# Fitting a nanobody to a tetratricopeptide repeat protein

A tryptophan stood out on the helical surface of this target, a tetratricopeptide repeat-containing protein from Actinomycetes. Its broad ring lay next to a leucine, in a site that also held acidic residues and several arginines.

Target sequence: MSVVDDWDTAAQAAEQRGDLHKAIELVGSVAECYSRDPYLHNAHLWHLDLLARAGRLDELASLGESDVHARRRLDRALRDMDRDT

Starting nanobody: QVQLQESGGGLVQPGSSLRLSCAASGFDFDDYSMHWVRQAPGKGPEWVSSINKDIGFTNYATSVKGRFSISRDNPSKTLYLQMNSLRPEDSAVYYCAASWYISPGGDISGLEYRGQGTQVTVSS

This is the structural model for those sequences.
């Protein structure tokens, strides 16, 4: 119960200070793909974005085997890398 | 190319209603959370409302909760804002915006795309 209320504030603070590893840990613990709870589904989308920004693309690829959101986020990250090189 | 085109703004009296629309193209609209952000003259941008890619999760700024209603129609790739009981302090340029996820607490730092805006003026 209280974990849900504390985790998003802590994750946002970690994200804002650039501590993506901490943000990923906090958001990933509550993320739920295709959840009927929109709050937990939004956490899943946030988790995928953090993974991409942290360069943890292997994790996105693994998730993308069964999750279209992870697949699409990975595809976007790969396109961004091609443009940067 | 990504396009977000707002419409429906205008000059109205206090207490009036307006419905804003935002037509989207050039990205997978169904995969993005959508937002309304407004900016009054001489002020910074203010988050107004968000709706996730799944219909049914919405959030509102305290200043508009109970008066504004956000919705989306994924087949037509259109975002809406129904604004009721308009007040002079609602006067602003209203922008639609898109992001991968909804930031907690109305933080607008994660917005990826934004339209050109539509002017809403509430004046007697």
């Amino acid at each position: 119960m209280s974990v849900v209320d504390d985790w998003d504030t802590a994750a946002q603070a970690a994200e804002q200070r650039g501590d993506l590893h901490k943000a990923i840990e906090l958001v990933g613990s509550v993320a739920e793909c295709y959840s009927r709870d929109p709050y937990l589904h939004n956490a899943h989308l946030w988790h995928l974005d953090l993974l991409a920004r942290a360069g943890r693309l292997d994790e996105l690829a693994s998730l993308g085997e069964s999750d279209v959101h992870a697949r699409r986020r990975l595809d976007r990250a790969l396109r961004d890398m091609d443009r940067d090189t | 190319q990504v396009q977000l085109q707002e419409s429906g703004g205008g000059l109205v009296q206090p207490g009036s209603s307006l419905r804003l629309s935002c037509a989207a193209s050039g990205f997978d609209f169904d995969d993005y959370s959508m937002h309304w952000v407004r900016q009054a003259p001489g002020k910074g941008p203010e988050w107004v409302s968000s709706i996730n890619k799944d219909i049914g999760f919405t959030n509102y700024a305290t200043s508009v909760k109970g008066r504004f209603s956000i919705s989306r129609d994924n087949p037509s790739k259109t975002l809406y804002l129904q604004m009721n009981s308009l007040r002079p302090e609602d006067s602003a340029v209203y922008y639609c915006a898109a992001s991968w996820y909804i930031s907690p607490g109305g933080d607008i730092s994660g917005l990826e795309y934004r339209g050109q805006g539509t002017q809403v003026t509430v004046s007697s």

All structures and binding effects here were computed, and none was tested by experiment. Numbering ran sequentially along each chain, without an antibody scheme. Each variant carried substitutions in the nanobody and was compared with the parent sequence, the best design up to that point, which it replaced only if it did better.

## The binding loops

The starting nanobody had no reliably modeled placement on the target, so its residues had no assignable contacts. The first variant combined K to V at position 53, Y to L at 101, I to L at 102 and D to E at 107. Predicted affinity fell, and the placement stayed uncertain.

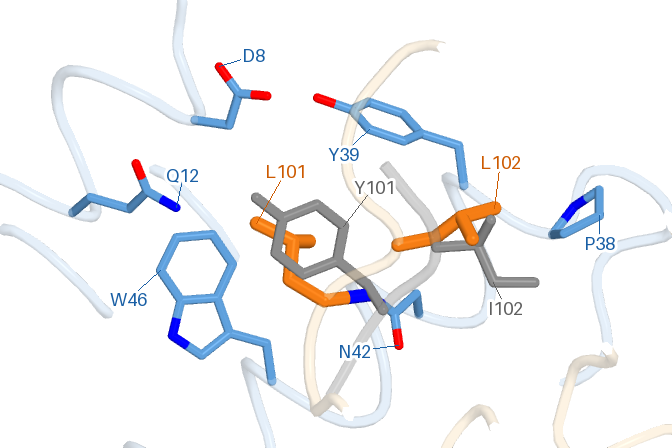
Y to L at 101 and I to L at 102 (old side chains gray, new orange) near target N42 and W46 (blue), with the old binder laid onto the new pose. In every panel, a dashed line is a polar contact in that particular model; the text counts only contacts that most of the models share.

The sequence containing K to H at position 53 and Y to A at 101 was predicted to bind more loosely. It offered no dependable contacts to explain why.

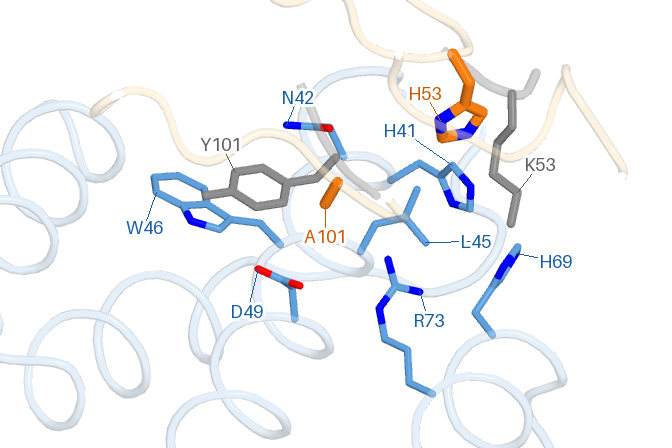
Y to A at 101 and K to H at 53, with target H41, L45 and W46.

Combining K to L at position 53, I to E at 102, S to P at 103 and P to L at 104 was likely a setback. The binding mode remained unresolved.

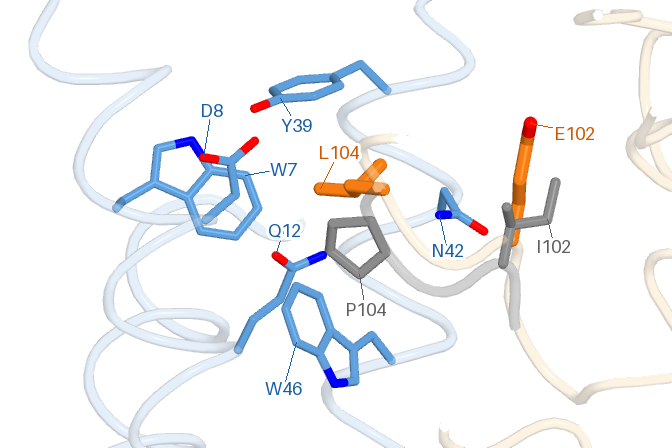
P to L at 104 and I to E at 102, with target D8, Q12 and W46.

Next, CDR3 was modified through Y to F at position 101 and E to S at 112. Computed affinity dropped, again without a trustworthy interface.

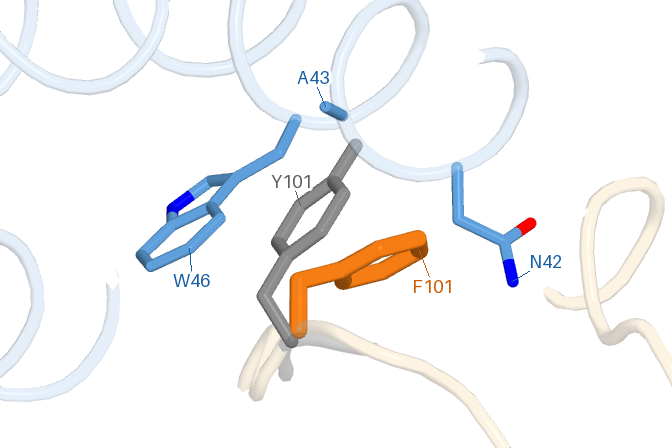
Y to F at 101 near target N42 and W46, with the old binder laid onto the new pose.

The variant containing D to L at position 31, K to Q at 53, D to R at 54 and Y to F at 101 was expected to bind less tightly. Its orientation was also unclear.

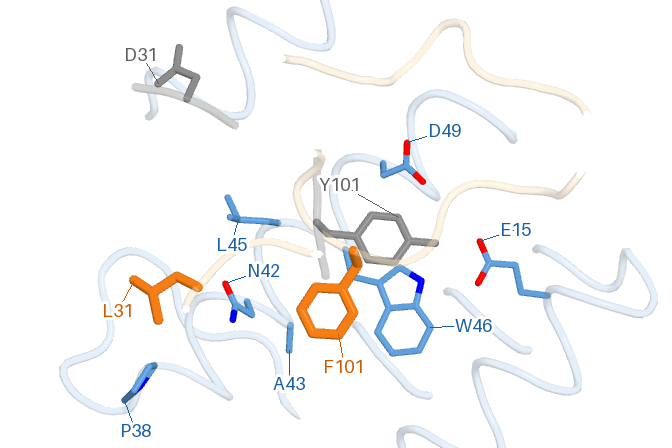
Y to F at 101 and D to L at 31, with target L45, W46 and D49.

On its own, P to L at position 104 was likely a step backward, with a placement too uncertain to suggest a cause.

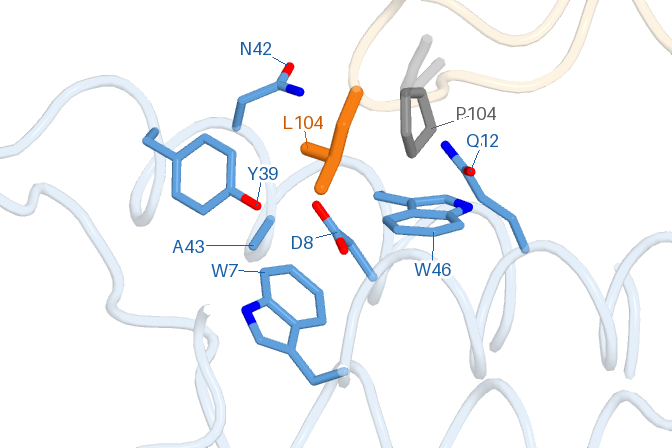
P to L at 104, with target D8, Q12 and W46.

## Around target E15 and L45

The starting sequence, still the parent, was modified through G to R at position 110, and its predicted affinity rose. The complex now had a defined arrangement, with the arginine forming a salt bridge to target E15 despite the like charge of target R53 nearby. That pairing may have helped orient CDR3. The substitution was kept.

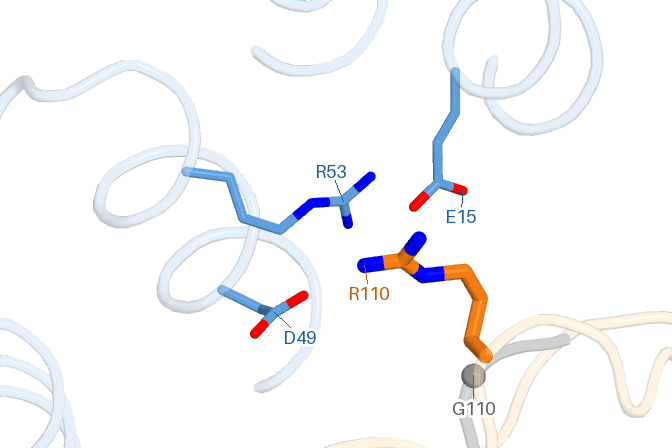
G to R at 110, with target E15, D49 and R53.

In CDR2, K to L at position 53 replaced a residue resting against target L45, while N to I at 59 replaced one without a lasting contact. This sequence was predicted to bind more tightly, and both substitutions were carried forward. Leucine plausibly suited the nonpolar L45 better than lysine, but the contact partners were unchanged and neither substitution was tested alone.

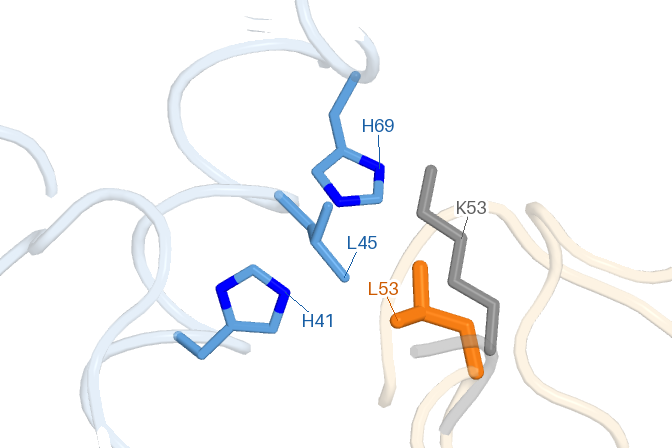
K to L at 53, with target H41, L45 and H69.

## Around target Q12, N42 and W46

P to L at position 104 was tried on this parent sequence, whose proline lay against target D8, Q12 and W46 and made a backbone hydrogen bond to Q12. It was likely a large setback. Leucine kept that bond and the D8 contact and reached target Y39, but stopped nestling against Q12 and W46, while binder F57 lost Y39. In this setting, the loop apparently seated leucine poorly.

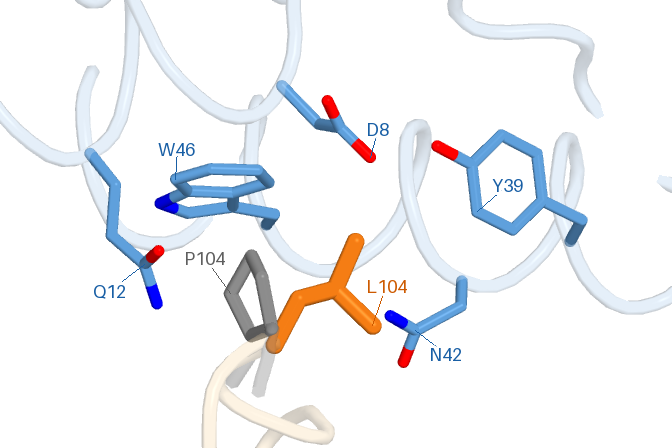
P to L at 104, with target D8, Q12, Y39 and W46.

D to K at position 54 replaced a residue grazing target H41, and I to T at 102 replaced one whose backbone hydrogen-bonded to target N42. Predicted affinity fell sharply. No reliable placement survived, and the charge reversal could not be separated from the loss of hydrophobic bulk.

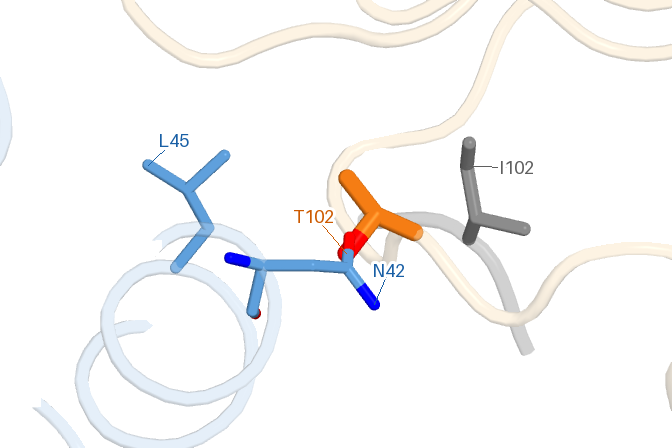
I to T at 102 near target N42 and L45, with the variant laid onto the earlier design's pose.

Next came D to N at position 31, which had a salt bridge to target R72, and P to T at 104, which touched target D8, Q12 and W46. This sequence was modeled as binding far more loosely. Asparagine hydrogen-bonded to R72, while threonine bonded to Q12 and touched W46.

The nanobody also shifted. Its N52 and F57 reached target N42, its W100 traded target L45 for R76, and its Y101 lost a hydrogen bond to target E15. The new contacts apparently did not repay the losses.

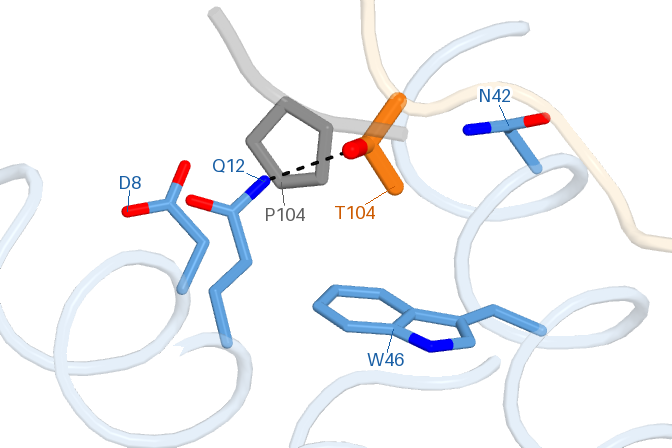
P to T at 104, with target D8, Q12 and W46.

I to L at position 102, whose backbone bonded to target N42, was paired with R to G at 110, which in this parent lay near target R53 without the E15 bridge. The pair was likely a major setback. Leucine preserved the backbone bond, and glycine made no persistent contact. The earlier gain from arginine alone pointed to its removal as the cause, although the contacts did not explain the drop.

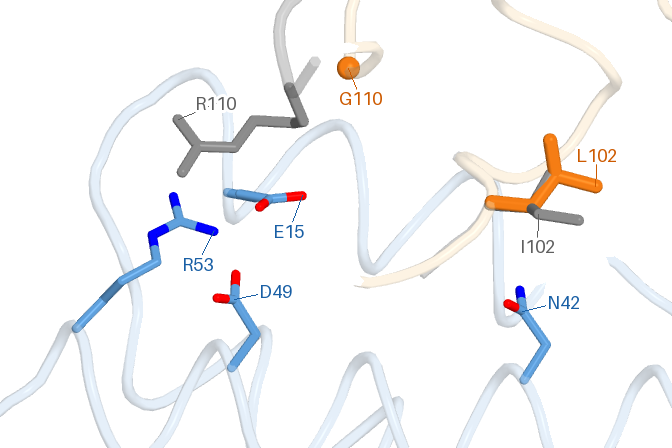
I to L at 102 and R to G at 110, with target E15, N42 and R53.

## Around target Y39 and R72

F to I at position 57 removed a ring lying against target P38 and Y39, and P to N at 104 removed one beside target D8, Q12 and W46. Computed affinity fell steeply. Isoleucine retained only P38 and asparagine only D8, suggesting that covering the target's aromatic side chains mattered.

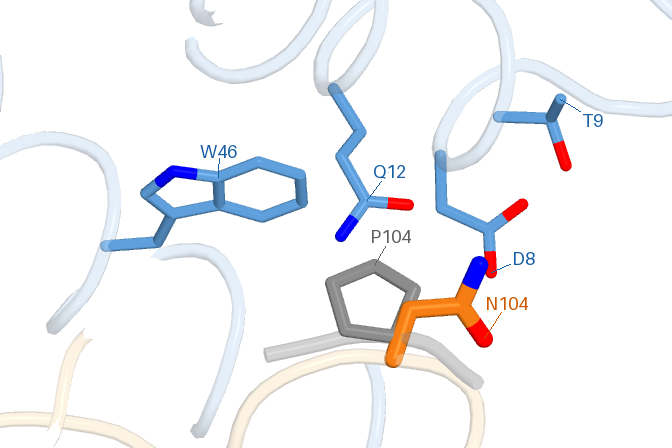
P to N at 104, with target D8, Q12 and W46.

Another variant joined D to N at position 31, the salt-bridge partner of target R72, with F to D at 57, beside target P38 and Y39. It was predicted to bind more loosely. The bridge became a hydrogen bond and position 57 lost Y39, although binder D54 settled against target H41. Either loss could have contributed.

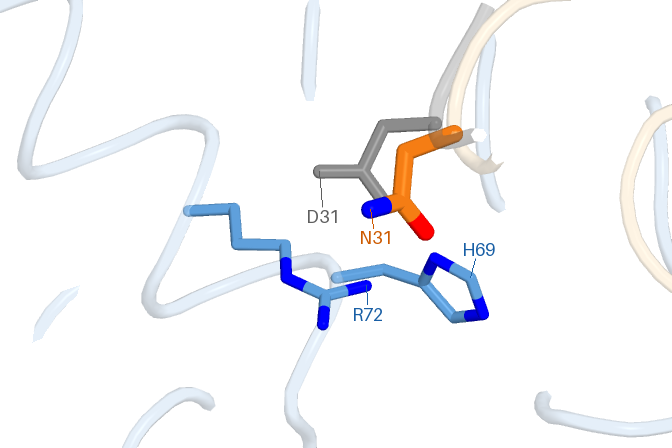
D to N at 31, with target H69 and R72.

D to Q at position 31, W to E at 100, I to L at 102 and D to T at 107 came together. The tryptophan had touched target L45, D49, H69, R72 and R73 and hydrogen-bonded to the L45 backbone. The others had engaged target R72, N42 and Q12, respectively. The set was likely a severe setback, leaving no dependable placement. Losing the large indole ring was a plausible cause, though not an isolated one.

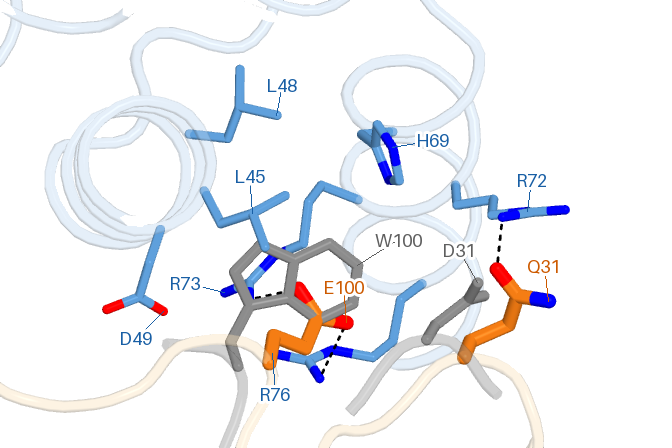
W to E at 100 and D to Q at 31, with target L45, D49, R72 and R73.

## The target's N42 helix and its neighbors

N to M at position 52 replaced a residue with no stable contact, and S to P at 103 replaced one brushing target Q12. Predicted affinity rose, and both were kept. Methionine lay across target P38, N42 and L45, and binder R110 regained its bridge to target E15. Methionine may have filled a gap, and proline, without a contact of its own, may have stiffened CDR3.

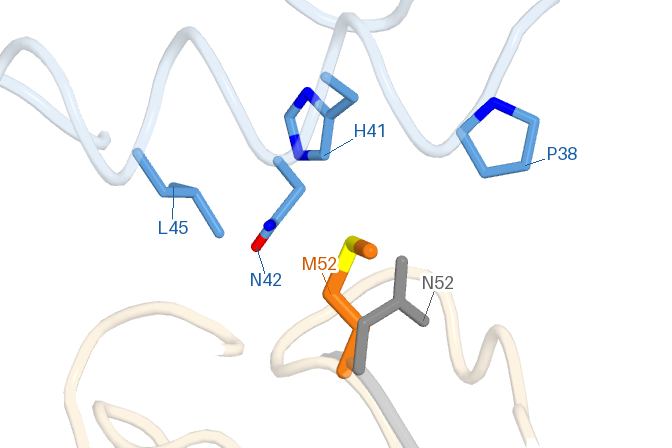
N to M at 52, with target P38, N42 and L45.

F to D at position 29, D to L at 31, I to L at 102 and P to L at 104 followed. Position 29 had no regular partner, while on the target, 31 bridged to R72, 102 bonded to N42, and 104 touched D8, Q12 and W46. This sequence was predicted to bind more tightly and became the parent.

Binder D29 and L31 only skimmed target R72 and R76, respectively, and binder L102 kept its backbone bond. This time leucine at 104 preserved all the proline's contacts, perhaps because the neighboring substitutions had reshaped the loop. Binder D30 gained a salt bridge to target R79, and binder Y32 exchanged a hydrogen bond to target R76 for contact with target L45 and H69. Binder L53 lost target L45, and binder D54 lost a bond to target H69. No single substitution could be credited.

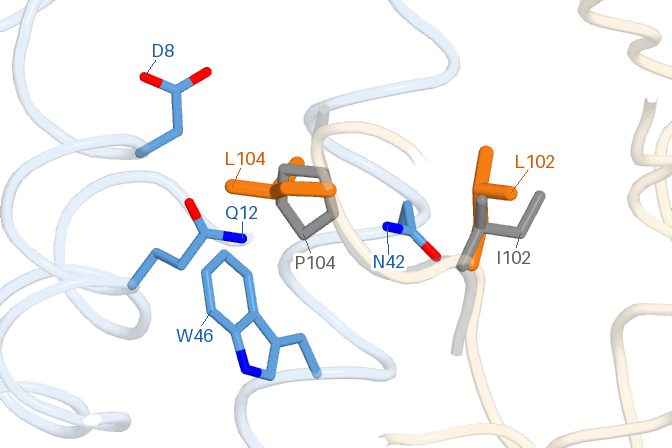
P to L at 104 and I to L at 102, with target D8, Q12, N42 and W46.

## The whole interface

That variant was the best overall, with a confidently modeled interface and far better predicted binding than the start.

Final nanobody: QVQLQESGGGLVQPGSSLRLSCAASGFDDDLYSMHWVRQAPGKGPEWVSSIMLDIGFTIYATSVKGRFSISRDNPSKTLYLQMNSLRPEDSAVYYCAASWYLPLGGDISRLEYRGQGTQVTVSS

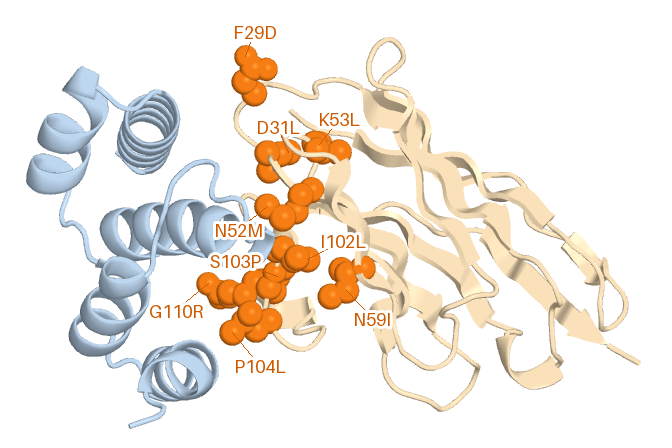
The final complex, with the target pale blue, the binder pale orange and side chains that differ from the start as orange spheres.

The predictions favored an aromatic center, with binder Y32, W100 and Y101 around target L45, and Y101 also against target W46. Beside it they favored hydrophobic side chains: binder M52 on target N42, and binder I55 and F57 around target P38. Binder positions 102 and 104 supplied backbone hydrogen bonds to target N42 and Q12. Position 104 did best with a nonpolar residue spanning target D8, Q12 and W46, which meant proline or, only in the final setting, leucine.

At the edges, the favored design paired binder D30 and E112 with target R79 and R76. Arginine was preferred over glycine at binder position 110, even though its bridge to target E15 was absent from the final model. The predictions went against variants that removed the aromatic rings at binder positions 57 or 100 or put small polar residues at 102 or 104, although each of those substitutions came with others.